The target was the membrane-bound lysozyme inhibitor of c-type lysozyme from Enterobacterales.

Target sequence: MQYLKGCLLLALLYNANSFAETVNVLLRCENGVHAMMKDHKLSVEGMFNLPFEHVESNTSEQTTLVFADAHVEAKILLRHADTKFFLQDSDGRWIHCKANRITP

Starting nanobody binder, numbered sequentially along the chain: EVQLVESGGGLVQPGGSLRLSCTASGMIPDKNEMGWYRQAPGNQRELAATITSGGSTNYADSVKGRFTISRDKNTVYLQMNSLKPEDTAVYYCHLKLIKGAWRRDSYWGQGTQVTVSS

A model of the two together, with the target as the first chain:
């Protein structure tokens, strides 16, 4: 099984002077939520199609990305050490999501 | 309706200081967050500093110790000290009205240019 190491590089490079390749992943979260990160957008349960808005945090240990429009925001956390993805739930908890790379 | 008015940008030399201000007008509910985000050409927008209506602050690692965010009701200030060329960006004021799970009302200022150059 291949882990999605490209997301770590992409997330780090979003804070650099150059752009990295777009990373496309399907996320299946432990709370039953499904999401798709593709083409700099996040689709949650097919209900929201949120553009990337900003990097909220980028440390040596983790990166937090915010996808949002005027009325809805969703946050994705990438933990660098083991390349795990988390989606923030309605109570502010980070829920682990299994990631599968999707082909363009 | 909510409007954001920003001021304070400009050109400074490395090591210099600037103070940004932003006032939100209109009906502003108590549960909110204001802050400053910045975007350099070719880069994505990133958080620089935020402050909640309750006074809790958050800073990007790249500005900690040099930038100080503060607020007086619906006016937010960013004191930027020890400026570096890497701080060159358009700085956007942001107001988030917190409305529950994933829900918000979000307002962005027009941006003010900060240029740090000799």
């Amino acid at each position: 099984m291949q882990y999605l190491k490209g997301c770590l590089l992409l997330a780090l490079l979003y804070n650099a002077n150059s752009f990295a390749e777009t990373v496309n992943v399907l996320l299946r979260c432990e709370n039953g939520v499904h999401a798709m990160m593709k083409d700099h957008k996040l689709s949650v349960e097919g209900m929201f199609n949120l553009p990337f808005e900003h990097v909220e945090s980028n440390t040596s240990e983790q990166t937090t990305l915010v996808f949002a429009d005027a009325h809805v925001e969703a946050k994705i956390l990438l933990r660098h050490a083991d390349t795990k993805f988390f989606l923030q739930d309605s109570d502010g908890r980070w829920i682990h999501c299994k990631a599968n790379r999707i082909t363009p | 309706e909510v409007q954001l008015v920003e001021s304070g940008g400009g050109l400074v030399q490395p090591g210099g200081s600037l103070r940004l201000s932003c006032t939100a007008s209109g009906m502003i509910p108590d549960k909110n967050e204001m802050g400053w985000y910045r975007q350099a050409p070719g880069n994505q927008r990133e958080l620089a500093a935020t402050i909640t209506s309750g006074g809790s602050t958050n800073y990007a690692d790249s500005v900690k110790g040099r930038f100080t965010i503060s607020r007086d009701k619906n006016t937010v200030y960013l004191q930027m000290n020890s400026l570096k060329p890497e701080d060159t960006a358009v700085y956007y004021c942001h107001l988030k009205l917190i409305k529950g799970a994933w829900r918000r009302d979000s307002y962005w200022g027009q941006g003010t240019q900060v240029t740090v150059s000799s």

All structures and binding effects described here came from computation, not measurement.

## Design 1: Trp102→Arg

Trp102→Arg was predicted to bring a large loss in binding. In the binder's third complementarity-determining loop (CDR3), Trp102 had packed against target Val44 and Phe48, with hydrogen bonds to the backbone of Glu73 and Gln88. The arginine variant had no reliable bound structure. A flexible, charged side chain apparently could not replace the broad ring in the loop as it stood.

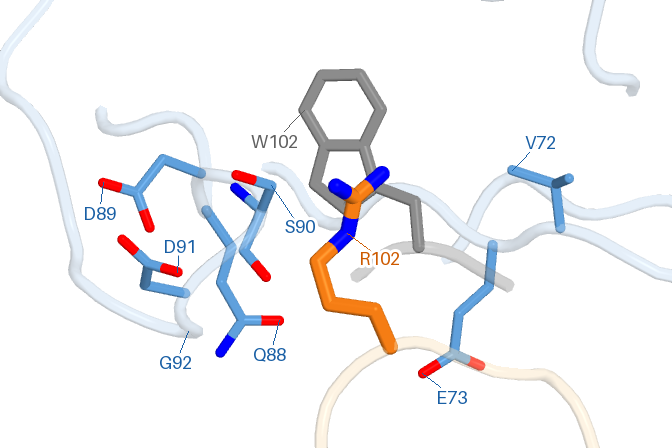
Trp102→Arg near target Glu73, Gln88 and Ser90, with the old side chain gray, the new one orange and target residues blue. Here and below, any dashes link polar atoms that lie close in one sampled model; the description keeps to bonds found in a majority of the models.

## Design 2: Arg104→Glu

With Arg104→Glu, the binder fell far below the incumbent, still the starting sequence, in predicted binding. Arg104, in CDR3, had formed salt bridges with target Glu53 and Glu73, hydrogen-bonded to the backbone of Asp69 and His71, and packed against His71 and Glu73. Glutamate probably turned attraction into repulsion at this acidic patch, and no dependable complex emerged.

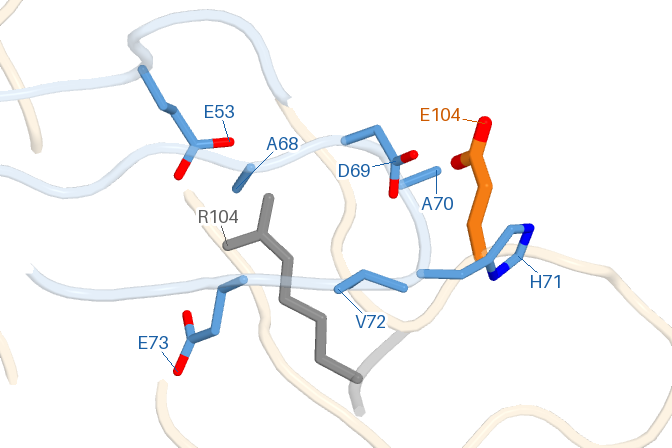
Arg104→Glu laid onto the earlier pose, among target Glu53, Asp69, His71 and Glu73.

## Design 3: Ala101→Met

For modelled binding to the target, Ala101→Met was very harmful. The small CDR3 alanine had rested against Ser90 in a target loop, whereas the methionine variant could not be placed with confidence. That modest original contact did little to explain so large an effect.

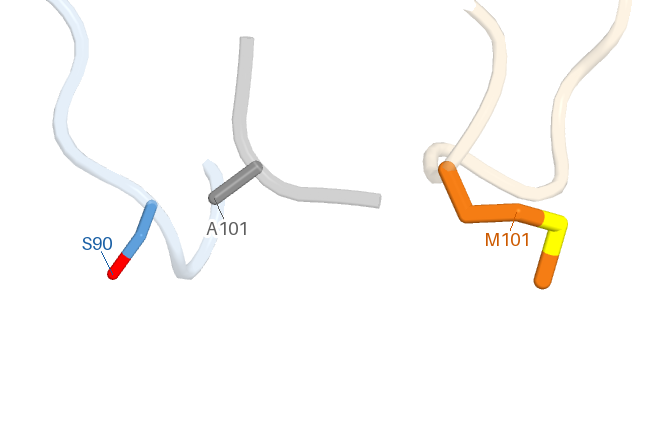
Ala101→Met laid onto the earlier pose, beside target Ser90.

## Design 4: Asp105→Arg + Ser106→Arg

The computed verdict on Asp105→Arg + Ser106→Arg was strongly unfavorable. In CDR3, Asp105 had hydrogen-bonded to target His71, while Ser106 lay against Ala70 and shared a backbone hydrogen bond with it. The variant's position on the target was uncertain. Long, adjacent cations may have fitted this target loop poorly despite the acids nearby, though neither change could be blamed individually.

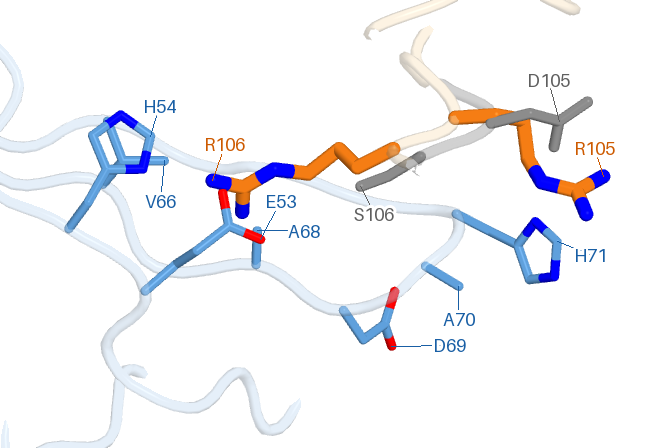
Asp105→Arg + Ser106→Arg laid onto the earlier pose, near target Asp69, Ala70 and His71.

## Design 5: Gly54→Asp + Trp102→Arg

Gly54→Asp + Trp102→Arg registered a large predicted loss. Gly54, in the binder's CDR2, had made no persistent contact with the target, while Trp102 had packed against target Val44 and Phe48. As with Arg102 alone, no credible bound arrangement was found, so the added aspartate did not rescue that change in this setting.

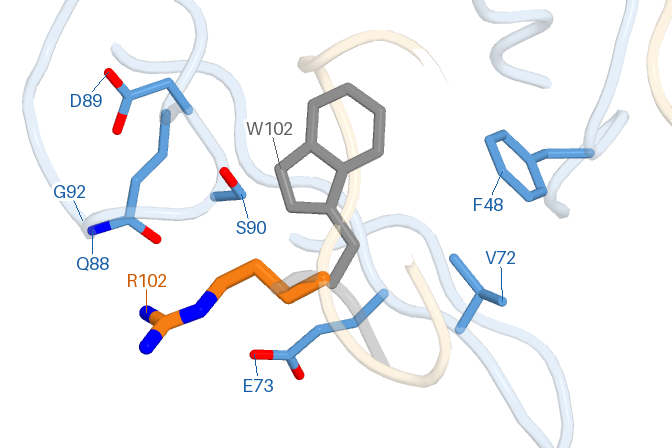
Trp102→Arg near target Phe48, Glu73 and Gln88.

## Design 6: Ala101→Tyr

The Ala101→Tyr binder was expected to underperform the incumbent by a wide margin. Alanine's contact with target Ser90 gave way to an unresolved binding mode. Tyrosine, like methionine, may have suited the local shape of CDR3 poorly, but the contacts offered no specific cause.

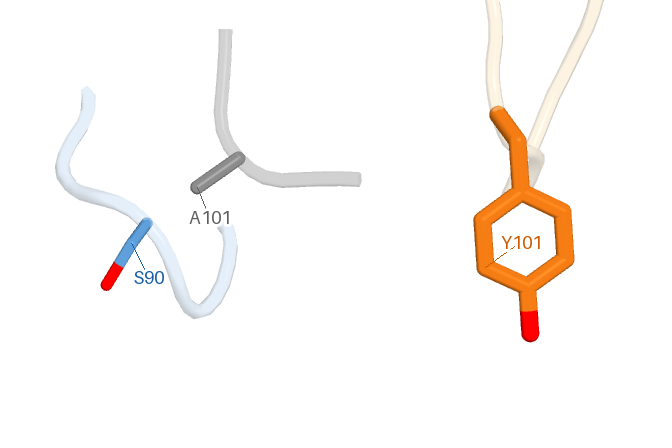
Ala101→Tyr laid onto the earlier pose, beside target Ser90.

## Design 7: Arg104→Tyr

Arg104→Tyr was highly detrimental to predicted binding. Tyrosine can pack and donate a hydrogen bond, but it cannot reproduce arginine's salt bridges with target Glu53 and Glu73, and the variant had no trustworthy pose. Since a neutral replacement also fared badly, the site appeared to need more than the avoidance of negative charge.

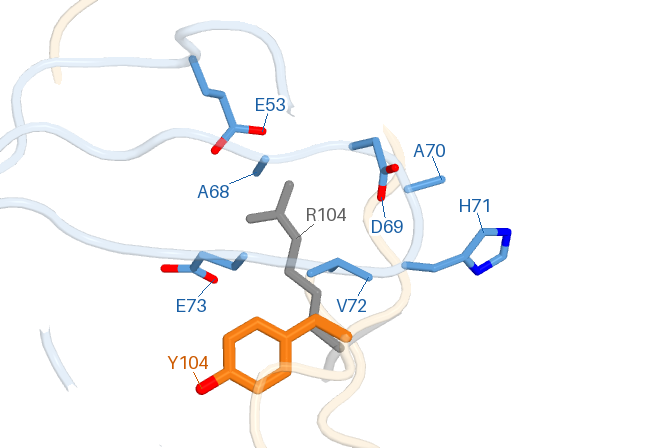
Arg104→Tyr among target Glu53, Asp69, His71 and Glu73.

## Design 8: Lys96→Tyr

For Lys96→Tyr, the binding prediction was decidedly unfavorable. Lys96, at the base of CDR3, had formed a salt bridge with Glu73 on a target strand, while lying close to the like-charged target Lys75. Tyrosine removed the attraction and the possible repulsion together, and left no well-defined complex. Lost charge, added bulk or both could have been responsible.

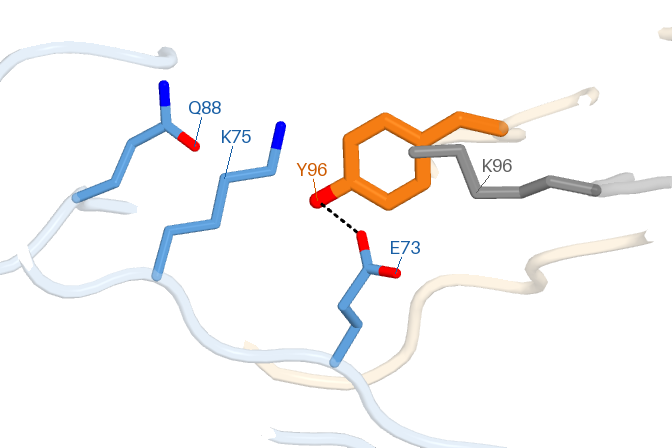
Lys96→Tyr near target Glu73, Lys75 and Gln88.

## Design 9: Trp102→Phe

Trp102→Phe produced a loss in computed binding. Phenylalanine kept the backbone hydrogen bond with target Glu73, but packed against Asp89 and Ser90 instead of Val44 and Phe48. The hydrogen bond to the Gln88 backbone disappeared, consistent with the removal of tryptophan's ring NH. An aromatic ring without a donor thus seemed only a partial substitute.

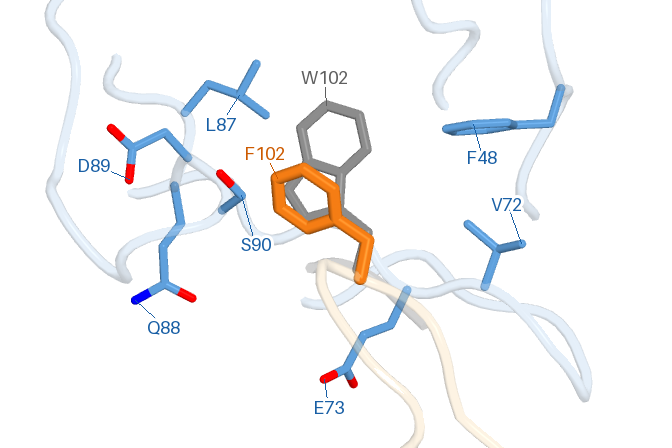
Phe102, replacing tryptophan, near target Glu73, Gln88, Asp89 and Ser90.

## Design 10: Lys96→Thr

With Lys96→Thr, the binder trailed the incumbent in predicted binding. The short, neutral threonine made no lasting target contact, giving up the salt bridge to Glu73. That bridge was apparently worth more than any relief from the repulsion of target Lys75. The milder penalty than with tyrosine suggested that the ring had imposed a further cost.

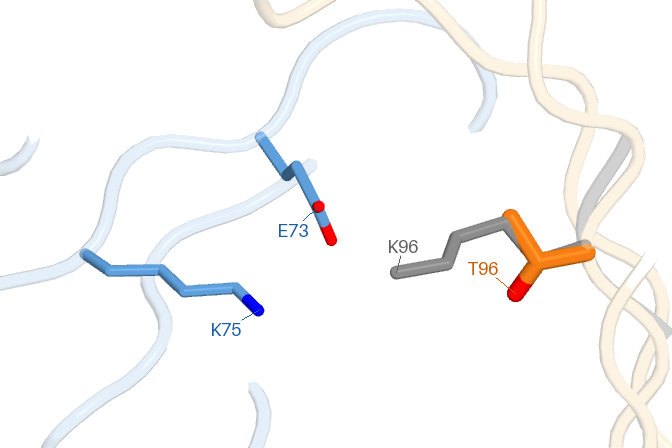
Lys96→Thr near target Glu73 and Lys75.

## Design 11: Ala101→His + Ser106→Ala

For modelled binding, Ala101→His + Ser106→Ala was essentially inconsequential, and the incumbent stayed. His101 packed against target Ser90 as alanine had. Ala106 lost serine's packing against target Ala70 but kept the backbone hydrogen bond. Unless the effects offset each other, the serine hydroxyl was dispensable. The tolerance of histidine also argued against a simple size limit at position 101.

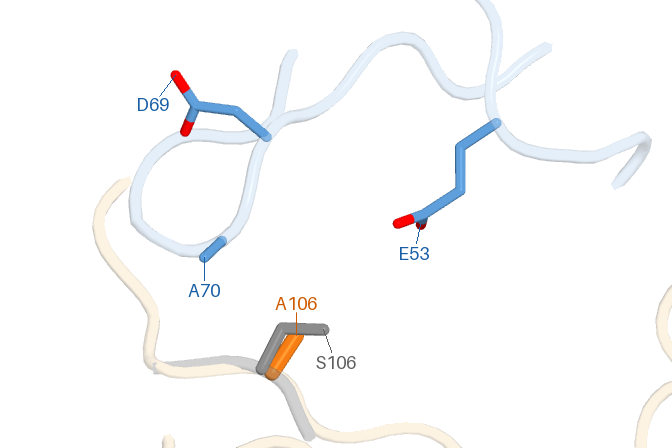
Ser106→Ala near target Glu53, Asp69 and Ala70.

## Design 12: Ala101→Thr + Trp102→Leu

The predicted verdict on Ala101→Thr + Trp102→Leu was heavily unfavorable. The original residues had touched target Ser90, Val44 and Phe48, but the variant could not be positioned reliably. Leucine lacks a side-chain donor for the target's Gln88 backbone, and branched threonine may have altered the loop's shape. Their contributions could not be separated.

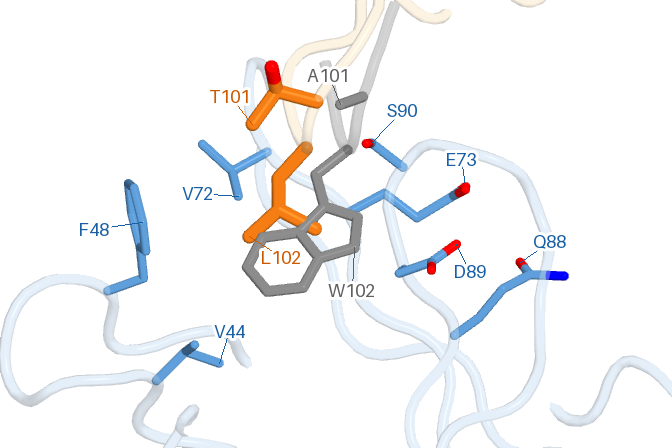
Ala101→Thr + Trp102→Leu near target Val44, Phe48, Gln88 and Ser90.

## Design 13: Lys96→Tyr + Arg104→Asn

Lys96→Tyr + Arg104→Asn incurred a large computed loss. Together, the changes stripped away the binder's salt bridges to target Glu73 and Glu53, and no convincing complex remained. Tyr96 had already been very damaging alone, so this design said little about asparagine itself.

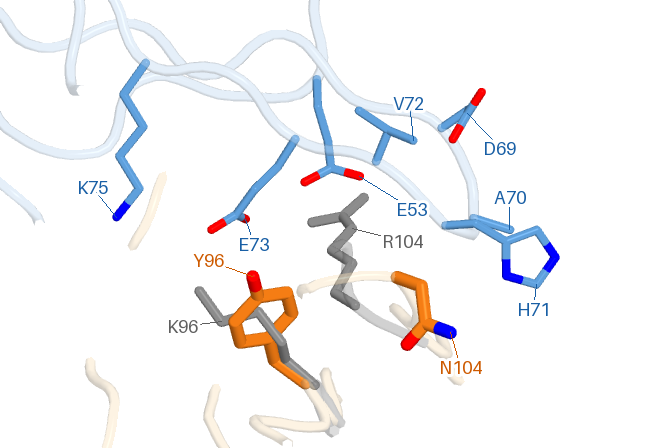
Lys96→Tyr + Arg104→Asn laid onto the earlier pose, near target Glu53, Glu73 and Lys75.

## Design 14: Ala101→Pro

The Ala101→Pro binder outperformed the incumbent in predicted binding and took its place. Proline packed against target Ser90 just as alanine had, so that contact did not explain the gain. Its ring restricts backbone rotation and may have held CDR3 in a shape suited to binding. The neighboring Trp102 now packed against target Phe48, Asp89 and Ser90, and no longer against Val44.

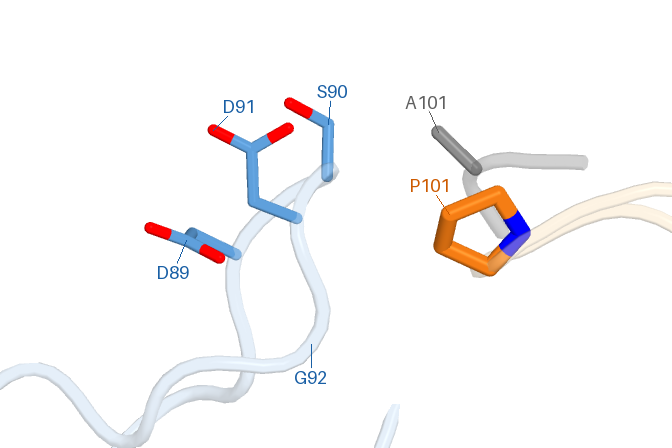
Ala101→Pro near target Asp89, Ser90 and Asp91.

## Design 15: Gly54→Asp + Trp102→Arg

Added to the Pro101 incumbent, Gly54→Asp + Trp102→Arg was beneficial for predicted binding, and both changes were carried forward. Arg102 preserved the hydrogen bonds to the backbone of target Glu73 and Gln88. It exchanged tryptophan's packing on Phe48, Asp89 and Ser90 for packing on Met47 and a salt bridge with Glu45, both in a target loop. Asp54, like the glycine before it, made no stable target contact.

The contacts pointed toward arginine as the source of the gain, but neither change was tested alone in this background. The same pair had been very harmful in design 5, which differed only in having Ala101. Proline therefore made the difference, perhaps by orienting the loop so that arginine could reach Glu45.

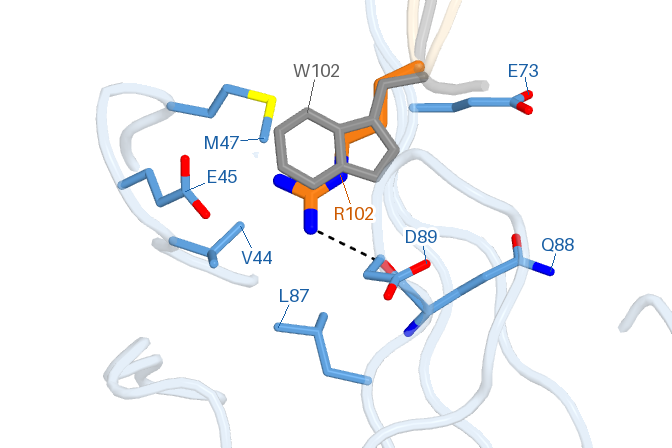
Trp102→Arg near target Glu45, Met47, Glu73 and Gln88.

## Design 16: Pro101→Thr + Ser106→Tyr

Against the new incumbent, Pro101→Thr + Ser106→Tyr drew a sharply unfavorable binding prediction. Pro101 had lain against target Ser90 and Ser106 against target Ala70, but the variant had no secure placement. Threonine removed the proline on which Arg102 seemed to depend, and tyrosine added bulk at a close backbone contact. Either might have accounted for the decline.

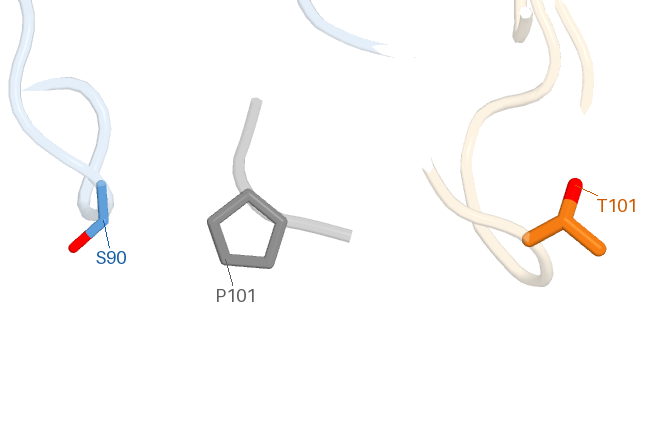
Pro101→Thr laid onto the earlier pose, beside target Ser90.

## Design 17: Asp105→Arg + Ser106→Arg

Asp105→Arg + Ser106→Arg, applied to the current incumbent, gave a large predicted loss. Asp105 had still hydrogen-bonded to target His71 and Ser106 to the Ala70 backbone, and their replacement again left the complex ill-defined. The changes retained since design 4 had not made this stretch of CDR3 receptive to paired arginines.

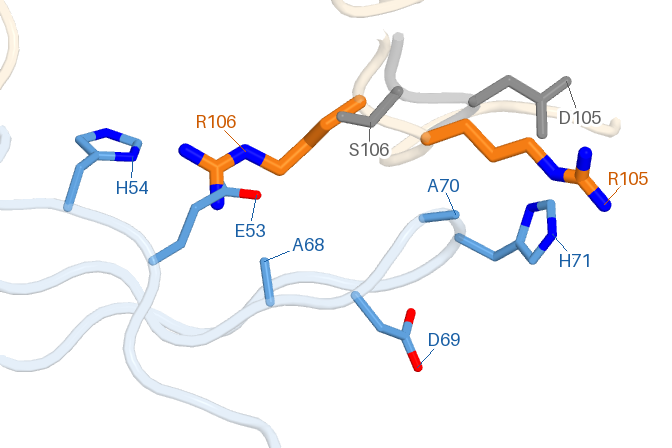
Asp105→Arg + Ser106→Arg laid onto the earlier pose, near target Glu53, Ala70 and His71.

## Design 18: Pro101→Asn

With Pro101→Asn, the binder was computed to underperform the incumbent. Asparagine still packed against target Ser90, so the loss did not follow from a missing contact there. Its freer backbone offered a plausible explanation, in keeping with the idea that proline contributed through loop conformation.

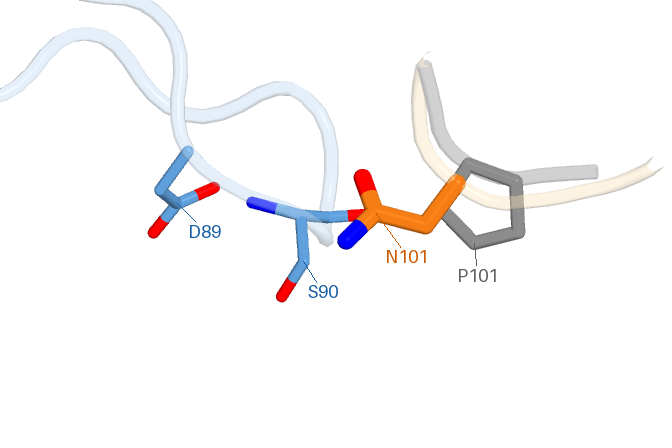
Pro101→Asn near target Asp89 and Ser90.

## What the target favored

The best overall was design 15, carrying Gly54→Asp + Ala101→Pro + Trp102→Arg. Its predicted binding was far better than that of the starting nanobody, and its interface was modelled with moderate confidence.

Final sequence: EVQLVESGGGLVQPGGSLRLSCTASGMIPDKNEMGWYRQAPGNQRELAATITSDGSTNYADSVKGRFTISRDKNTVYLQMNSLKPEDTAVYYCHLKLIKGPRRRDSYWGQGTQVTVSS

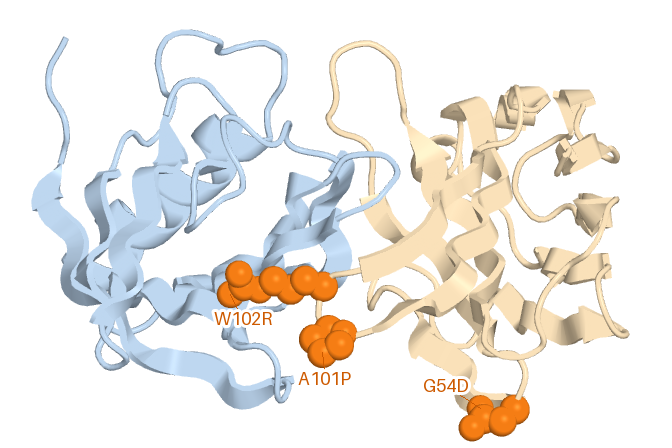
The whole final complex, with the target pale blue, the binder pale orange and side chains that differ from the start as orange spheres.

Binder framework residues supplied part of the interface. Tyr37 and Arg45 packed against target His54, Gln44 against Tyr14 and Phe52, Leu47 against Glu56, and Trp108 against Glu53. Binder Arg45 and Leu47 also formed backbone hydrogen bonds with Val55 on a target strand. None of these was varied, so their preferences remained unknown, as did the value of the binder's Asp54.

In CDR3, the predictions favored long, positive side chains placed to meet particular target acids: Lys96 at Glu73, Arg104 at Glu53 and Glu73, and Arg102 at Glu45. Position 102 did best with a large side chain able to donate a hydrogen bond, whether tryptophan or, in the company of Pro101 and Asp54, arginine. Proline was preferred at 101, probably for its rigidity. Beside target His71 and Ala70, the favored arrangement was Asp105 followed by a small residue, serine or possibly alanine.

The predictions argued against neutralizing position 96, neutralizing or reversing the charge at 104, placing methionine or tyrosine at 101, and introducing Arg102 next to Ala101. Paired arginines at 105 and 106 were disfavored in both backgrounds. Positive charge appeared useful only where the loop could present it to an acidic partner.